Designing a minibinder against Rpo4

The target is DNA-directed RNA polymerase subunit Rpo4: MEDVEVLEEKYVPLAKVKEIIEKNKLDLHEVNIALEHATQFSKLKGKEAEKLMKELKESGVKLKEKAIVKIVDLLPKDEEELKILIEGIQPKLSEDERKKILEIVKKYVE

The starting binder is: SEEEIRQLELQIGFGLTILESGRASPARRAEIRAMIRDLKRQLADALARAGEVPDVVEFSVPVAPPLSATGESEIRKYRVRLQ

The two are predicted to dock like this:
């Protein structure tokens, strides 16, 4: 549509997408499919996801926004999962940096 | 009301994400375009009741798979001309 412009796109966790769609209850088939996806793959509630994002941003480890969102969505359990998760997104983290991130993530893993 | 305006914006935004996804059939795309046209009229009416109708509106909508072409979840901000 020529009268429409995309101004910005920001990565967000699936928990946030789920929260917004559920709150606004829309009867569009394609949106319901997206809600089913976000529900199936979201591991944290919206407030938990926001808290983890903040802790990761404040960790002192340089993480790109996309990496932070993927960490929140996937909750990597060990260094190997974390390494695979950020591959192609940002420069490799040191072992100390990976351990620091995993310690933060552990608070949210059951 | 502000709630009505927000709901109309979200419906327009979701319609736009469906069109941009490339997943809708030609018939479904036509249906979504007609829906957006009608929603824009409703939005203008709601804005007129709240004050003045601006030339453009800006609002944000969530996008997730399968509507996200990259497989990423995001908030997309649109600018939409009403007039």
């Amino acid at each position: 549509m020529e009268d429409v412009e995309v101004l910005e796109e920001k990565y967000v966790p699936l928990a946030k997408v789920k929260e917004i769609i559920e709150k606004n209850k829309l009867d569009l088939h394609e949106v319901n499919i997206a809600l089913e996806h976000a529900t199936q793959f979201s591991k944290l509630k919206g407030k938990e996801a926001e808290k983890l994002m903040k802790e990761l941003k404040e960790s002192g480890v340089k993480l790109k926004e996309k990496a932070i969102v993927k960490i929140v969505d996937l909750l990597p359990k060990d260094e190997e999962e974390l390494k695979i998760l950020i591959e192609g997104i940002q420069p490799k983290l040191s072992e100390d940096e990976r351990k620091k991130i995993l310690e933060i993530v552990k608070k949210y893993v059951e | 009301s502000e709630e009505e305006i927000r709901q109309l914006e979200l419906q327009i935004g979701f319609g736009l994400t469906i069109l941009e996804s490339g997943r809708a059939s030609p018939a479904r795309r036509a249906e979504i375009r007609a829906m957006i046209r009608d929603l824009k009229r409703q939005l203008a009416d709601a804005l007129a009741r709240a004050g003045e109708v601006p030339d453009v509106v800006e609002f944000s909508v969530p996008v997730a798979p399968p509507l996200s072409a990259t497989g990423e979840s995001e908030i997309r901000k649109y600018r939409v001309r009403l007039q």

No affinity experiment stands behind what follows; structures and binding outcomes alike are predictions.

1. Can you tell me how binding shifts, if at all, when the binder takes Q11H, E58D, P62N and P66N? Predicted binding shifts far downward, so the starting design remains the parent sequence, the best so far. The shorter Asp58 only grazes target Leu7, and Asn66 loses target Ile33. Asn62 still meets target Val17 and Ile20, and His11 still meets target Leu26. Polar groups probably suit these greasy surfaces poorly, though no single change can be blamed.

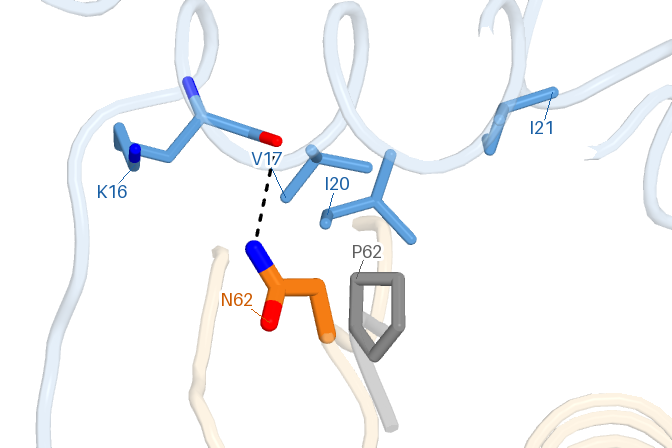
P62N near target Val17 and Ile20, with the old side chain gray, the new one orange and target residues blue. Dashes in these pictures mark polar contacts in a single prediction; some don't hold up in repeat predictions, and the text doesn't count them.

2. Does the mutant with I18Y, P66M and I75W bind less or more avidly than the parent sequence? Less avidly, by prediction, and it is dropped. In the binder's second strand, Trp75 keeps target Val12 and adds side-chain contact with target Lys10 and Ile20. But Tyr18, in the first helix, loses target Leu28, and Met66, in the loop, trades target Ile33 for His37. Larger side chains apparently need not fit better.

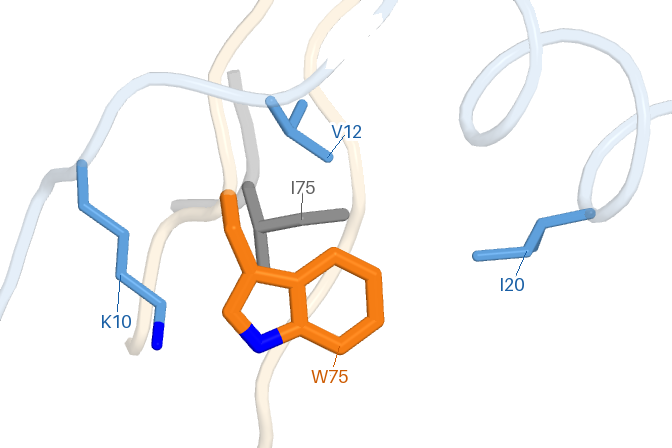
I75W beside target Lys10, Val12 and Ile20.

3. True or false: would E20K, P62G, I75M and Y78F together outperform the parent sequence? False; the mutant is predicted to underperform, and the parent stays. Lys20 gains target Val6 and Met75 gains target Ile20, but Phe78 loses target Val4. Gly62, having no side chain, all but abandons target Val17 and Ile20, and its flexibility may also loosen the binder's first strand.

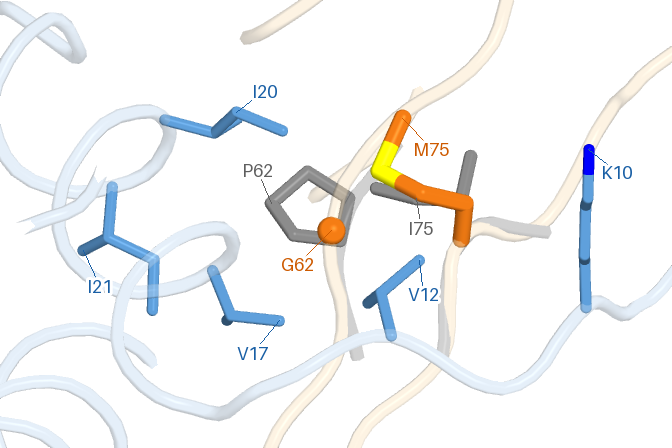
I75M and P62G with target Val12, Val17 and Ile20.

4. Could Q11R, I75E, K77F and R81Y weaken the interaction? Yes, they are expected to weaken it greatly, and none is kept. The mutant cannot be placed reliably on the target, so its contacts are unknown. In the parent sequence, Ile75, Lys77 and Arg81 pair backbone to backbone along the target's strand, with Ile75 against target Val12. A charged glutamate beside that valine is one plausible cause.

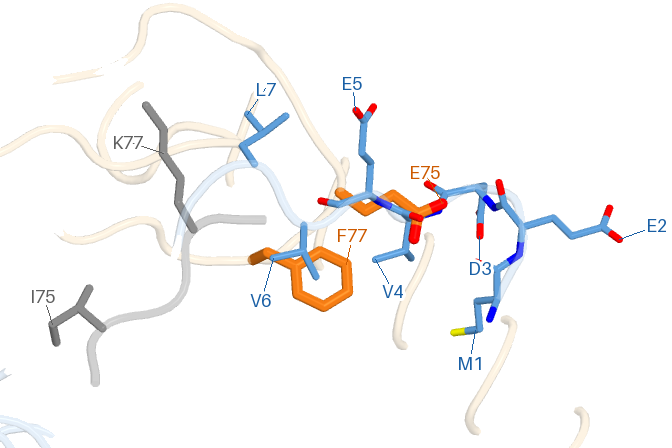
K77F and I75E laid onto the parent's pose, with target Met1 through Leu7 drawn.

5. Which way, if any, does binding move with P66F, I75E, Y78H and R79H? Sharply downward in the prediction, again without a trustworthy binding geometry, so the parent stands. I75E recurs, but there are other suspects. The parent's Tyr78 covers target Val4 and Val6, and its Arg79 forms a salt bridge with target Glu5 that a short, mostly neutral histidine would struggle to keep.

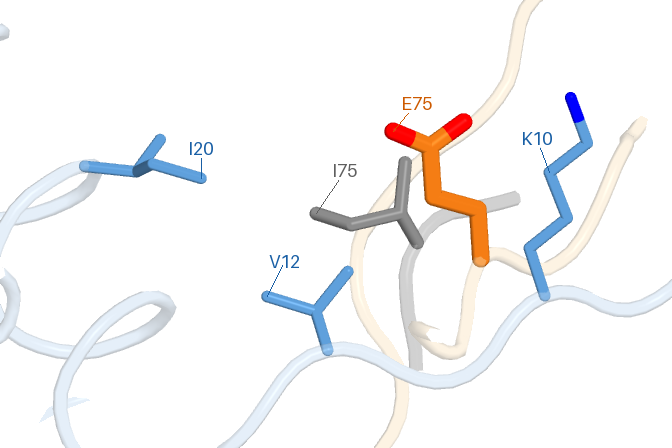
I75E with target Lys10, Val12 and Ile20.

6. Would you expect S73F, E74Y and R79K to make binding less or more avid? Far less avid, as computed, and they are discarded. The loop's Ser73 hydrogen-bonds through its hydroxyl to the backbone of target Val12. Phe73 cannot, although it keeps the backbone pairing and spreads over target Leu14, Val17, His37 and Ala38. Tyr74 still rests on target Glu9, while Lys79 loses the salt bridge to target Glu5. The added surface seems not to repay the lost polar bonds.

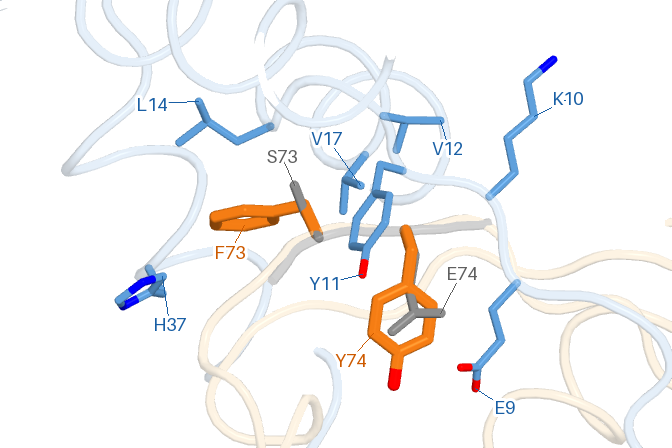
S73F and E74Y among target Glu9, Val12, Leu14, Val17 and His37.

7. Is it true that a mutant with I36L, I75A and R76N would outbind the parent sequence? No; it is predicted to fall far short, with no dependable placement, and is set aside. The parent's Ile36 touches target Met1, Ile75 covers target Val12, and Arg76 lies on target Val6 while pairing with target Glu9. Trimming position 75 and neutralizing 76 plausibly strips support from the paired strands.

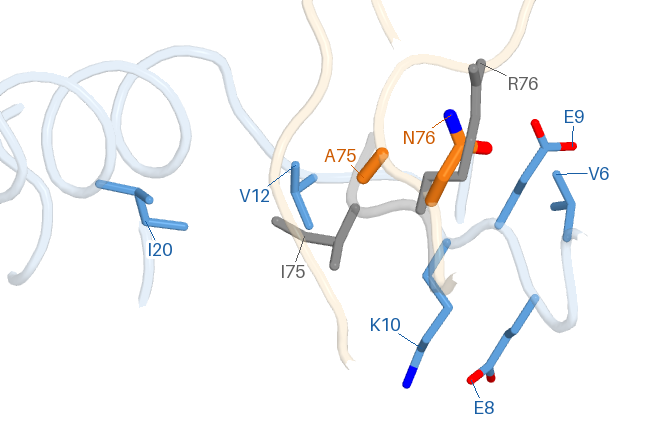
I75A and R76N laid onto the parent's pose, near target Val6, Glu9 and Val12.

8. Might E58R, P65K, L67F and R81K loosen the binder's hold? Yes, severely, according to the prediction, so the parent is unchanged. The complex is too uncertain to read. In the parent sequence, Glu58 lies against target Leu7 and Pro65 against target His37. Long, positive side chains may be unwelcome there, but that is conjecture.

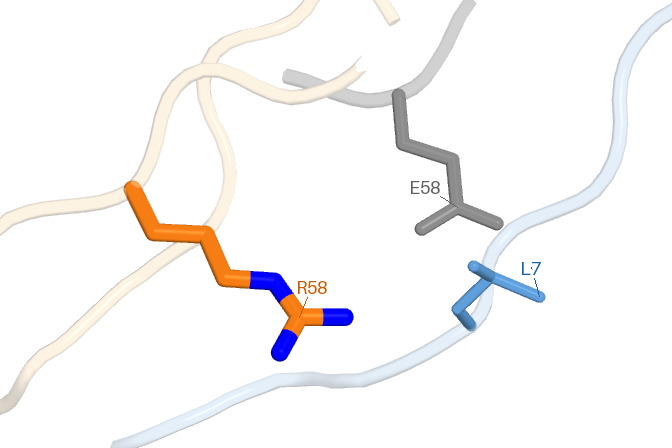
E58R laid onto the parent's pose, beside target Leu7.

9. How does binding shift, if at all, with P66I, L67F, T70D and E72Q? Predicted binding shifts upward, and this mutant becomes the parent sequence. All these changes lie in the binder's loop. Thr70 has no steady partner, whereas Asp70 hydrogen-bonds to target Tyr11 and forms a salt bridge with target Lys66. Gln72 gives up salt bridges to target Lys66 and Lys70 but lies against both and bonds to the former's backbone. Ile66 keeps target Ile33 and Ala34, and Phe67 keeps target Glu30. The gain may come from new polar anchoring with the hydrophobic contact at position 66 preserved.

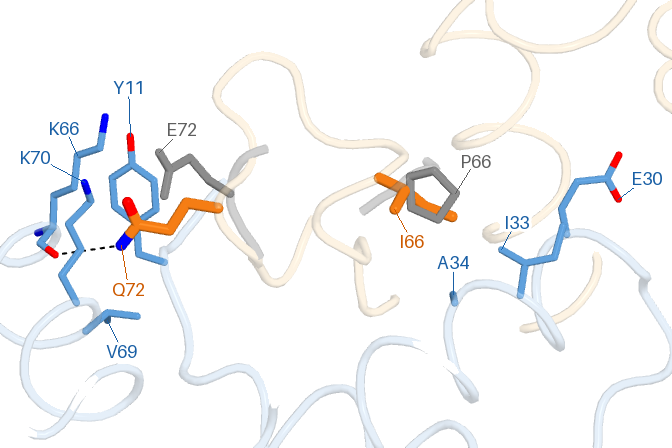
E72Q and P66I with target Tyr11, Ile33, Ala34, Lys66 and Lys70.

10. Do L10Y, F14Y and K77R make this parent bind less or more avidly? About equally avidly, as modelled, so they are not adopted. In the first helix, Tyr14 retains target Ile21, Leu26 and Val31 and adds a hydrogen bond to the backbone of target Asn24. Tyr10 trades target Leu26 for Ile20. Arg77 keeps its backbone pairing but no longer leans on target Glu8. Gains and losses may cancel.

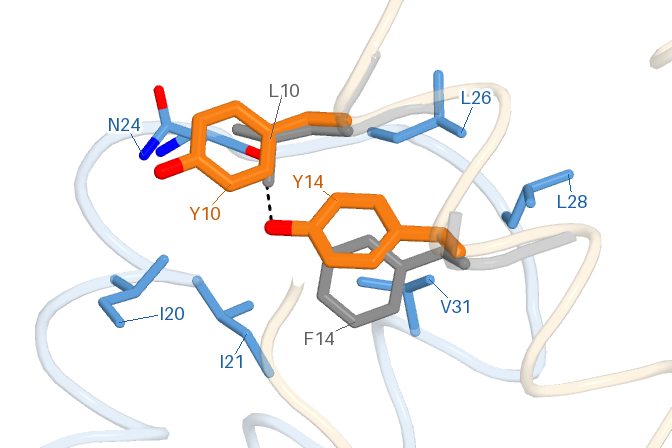
F14Y and L10Y near target Ile20, Ile21, Asn24, Leu26 and Val31.

11. True or false: would I32L, F67W, E74K and I75L beat the parent sequence? True; the mutant is predicted to bind better and takes over as parent. Binder Glu74 sits close to the like charge of target Glu9, and Lys74 turns that into a salt bridge while touching target Lys10 and Tyr11. Leu75 keeps target Val12 and also leans on target Lys10, Trp67 extends to target Val31 and Ala34, and Leu32 remains peripheral. The charge reversal is an attractive explanation, but it is not tested alone.

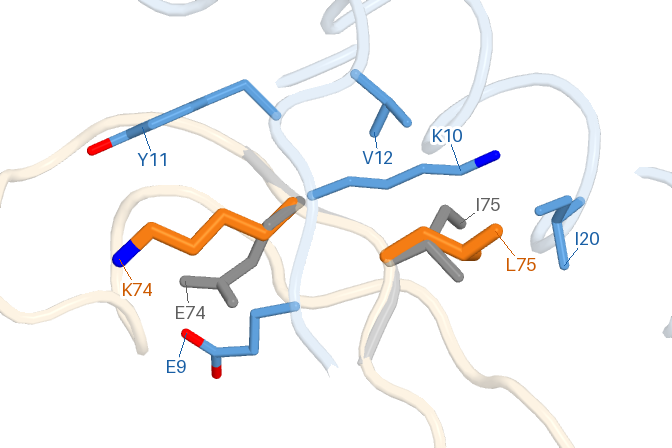
I75L and E74K beside target Glu9, Lys10, Tyr11 and Val12.

12. Could S73Y, K77W, R79Y and R81H weaken the interaction? Yes, the computed weakening is large, and the parent stays. The strands remain paired, and Tyr73 even hydrogen-bonds to target His37 and the backbone of target Ala34. Yet serine's side-chain bonds to the backbone of target Val12 and Leu14 vanish, binder Pro65 leaves target Leu14 and His37, and binder Ile66 leaves target Ala34. As with Phe73, a ring here may disturb the loop's seating.

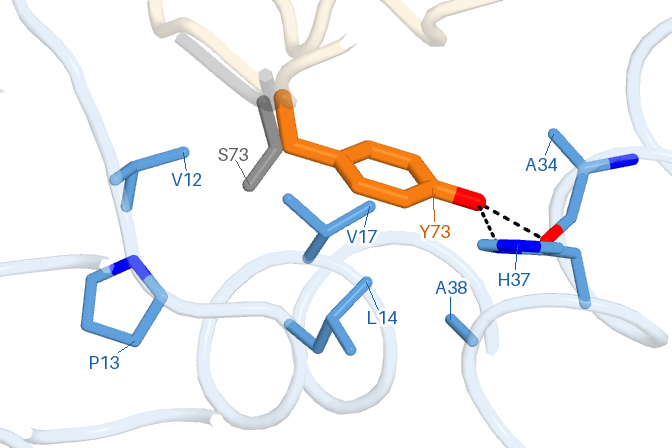
S73Y among target Val12, Leu14, Val17, Ala34 and His37.

13. What happens to binding with A30R, P65A and K77R? It hardly shifts in the prediction, and the parent is retained. Binder position 30 has no steady target contact before or after. Ala65 only brushes target Leu14 and His37, Arg77 eases off target Glu8, and Trp67 loses target Val31 and Ala34. These contacts appear to be dispensable.

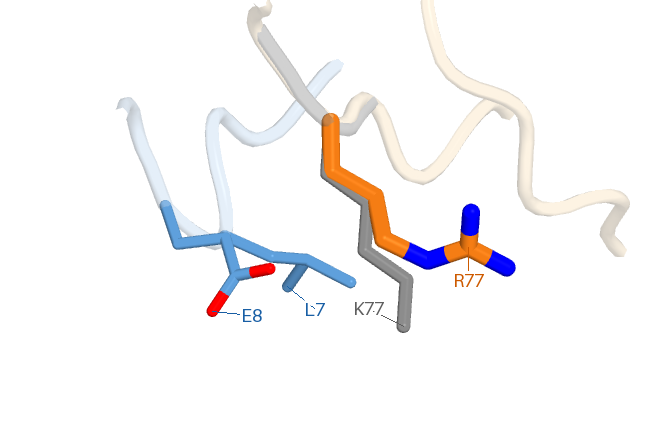
K77R beside target Leu7 and Glu8.

14. And with E52L, P54L and K77R, is binding less or more avid? It is predicted to be about equally avid, so nothing is carried forward. Binder loop positions 52 and 54 make no lasting contact in either form. Arg77 again preserves the backbone bonds to target Leu7 and Glu8, which may be why lysine and arginine look interchangeable here.

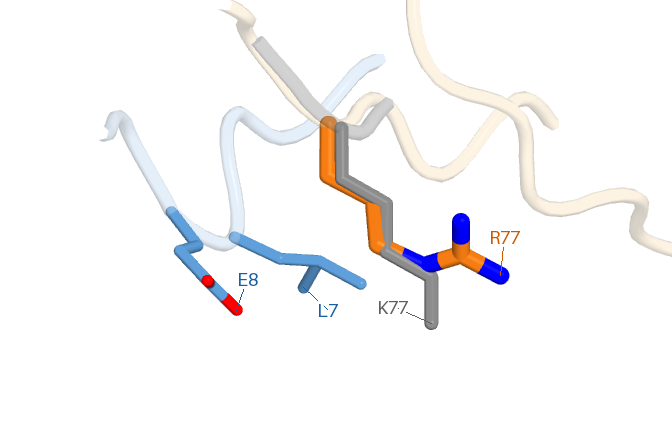
K77R with target Leu7 and Glu8.

15. Is it true that R6D, Q72R, Y78F and R79F would improve on the parent sequence? No; predicted binding is far poorer, with no credible docked arrangement, and the mutant is dropped. The parent's Arg6 hydrogen-bonds to target Asn24, and its Tyr78 and Arg79 line the target's strand. Its Gln72 sits against target Lys66 and Lys70, which could repel an arginine, though the cause remains open.

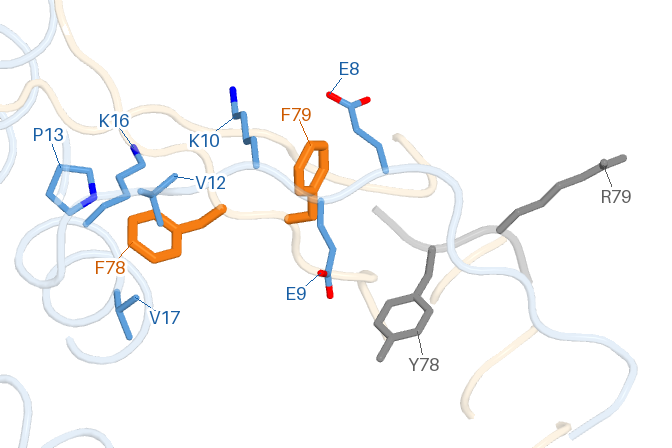
R79F and Y78F laid onto the parent's pose, with target Glu8, Glu9, Lys10 and Val12 among the residues drawn.

16. Could Q11L, P65A and W67F weaken the interaction? Unlikely; they are predicted to strengthen it, and the mutant becomes the parent sequence. In the first helix, Leu11 keeps target Leu26 and adds target Leu28, replacing an amide with hydrocarbon beside those leucines. Nearby, binder Gln7 moves its hydrogen bond to the backbone of target Asn24. Ala65 withdraws from target Leu14 and His37, and Phe67 keeps only target Glu30. Mutant 13 tolerates similar losses without improving, which points to Leu11 without proving it.

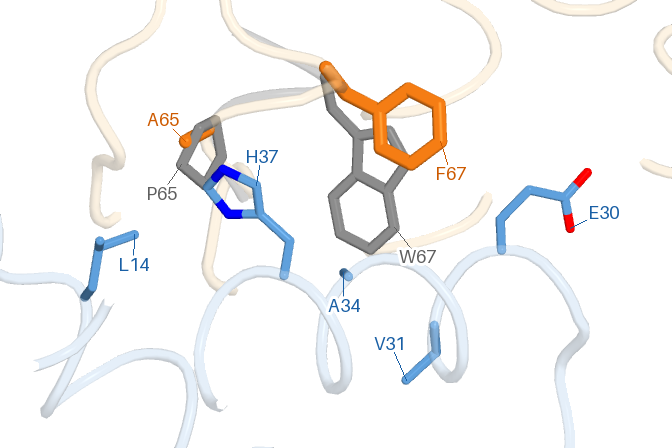
W67F and P65A near target Leu14, Glu30, Val31, Ala34 and His37.

Mutant 16 is the best design overall, predicted to bind far better than the start through a confidently modelled interface. It carries Q11L, I32L, P65A, P66I, L67F, T70D, E72Q, E74K and I75L.

Its sequence is: SEEEIRQLELLIGFGLTILESGRASPARRAELRAMIRDLKRQLADALARAGEVPDVVEFSVPVAAIFSADGQSKLRKYRVRLQ

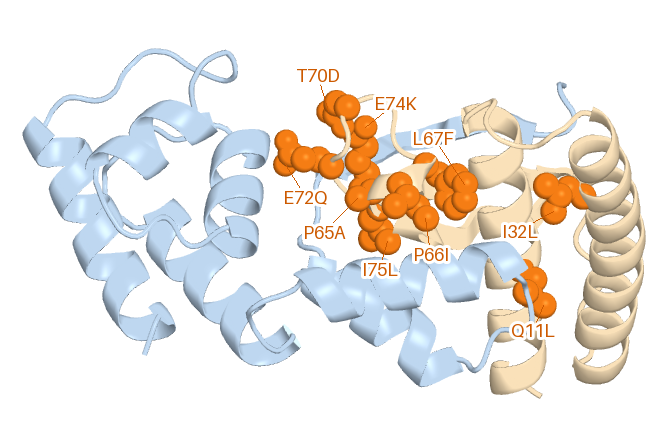
The whole final complex, with the target pale blue, the binder pale orange and side chains that differ from the start as orange spheres.

What, then, does this target want from a binder? Because the changes come in groups, each preference is an inference. The predictions favor backbone pairing between binder residues 73 to 81 and target Asp3 to Val12. Along that stretch they favor a small, hydrogen-bonding serine at 73, positive residues at 74 and 76 near target Glu9, leucine or isoleucine at 75, and tyrosine at 78. Every mutant replacing binder Arg79 or Arg81 fares far worse. Individual salt bridges are less certain: that of Arg79 comes and goes, and that of Lys74 is absent from the final model.

Elsewhere, the predictions favor hydrophobic residues at binder positions 10, 11 and 14 around target Leu26, proline at 62 against target Val17 and Ile20, and isoleucine at 66 against target Ile33 and Ala34. Binder Asp70 and Gln72 supply polar partners for target Tyr11 and Lys66, while position 65 accepts alanine and 77 accepts lysine or arginine. The predictions argue against aromatic rings at 73, glutamate or alanine at 75, asparagine or glycine at 62, and assuming that a bulkier side chain helps merely because it touches more of the target.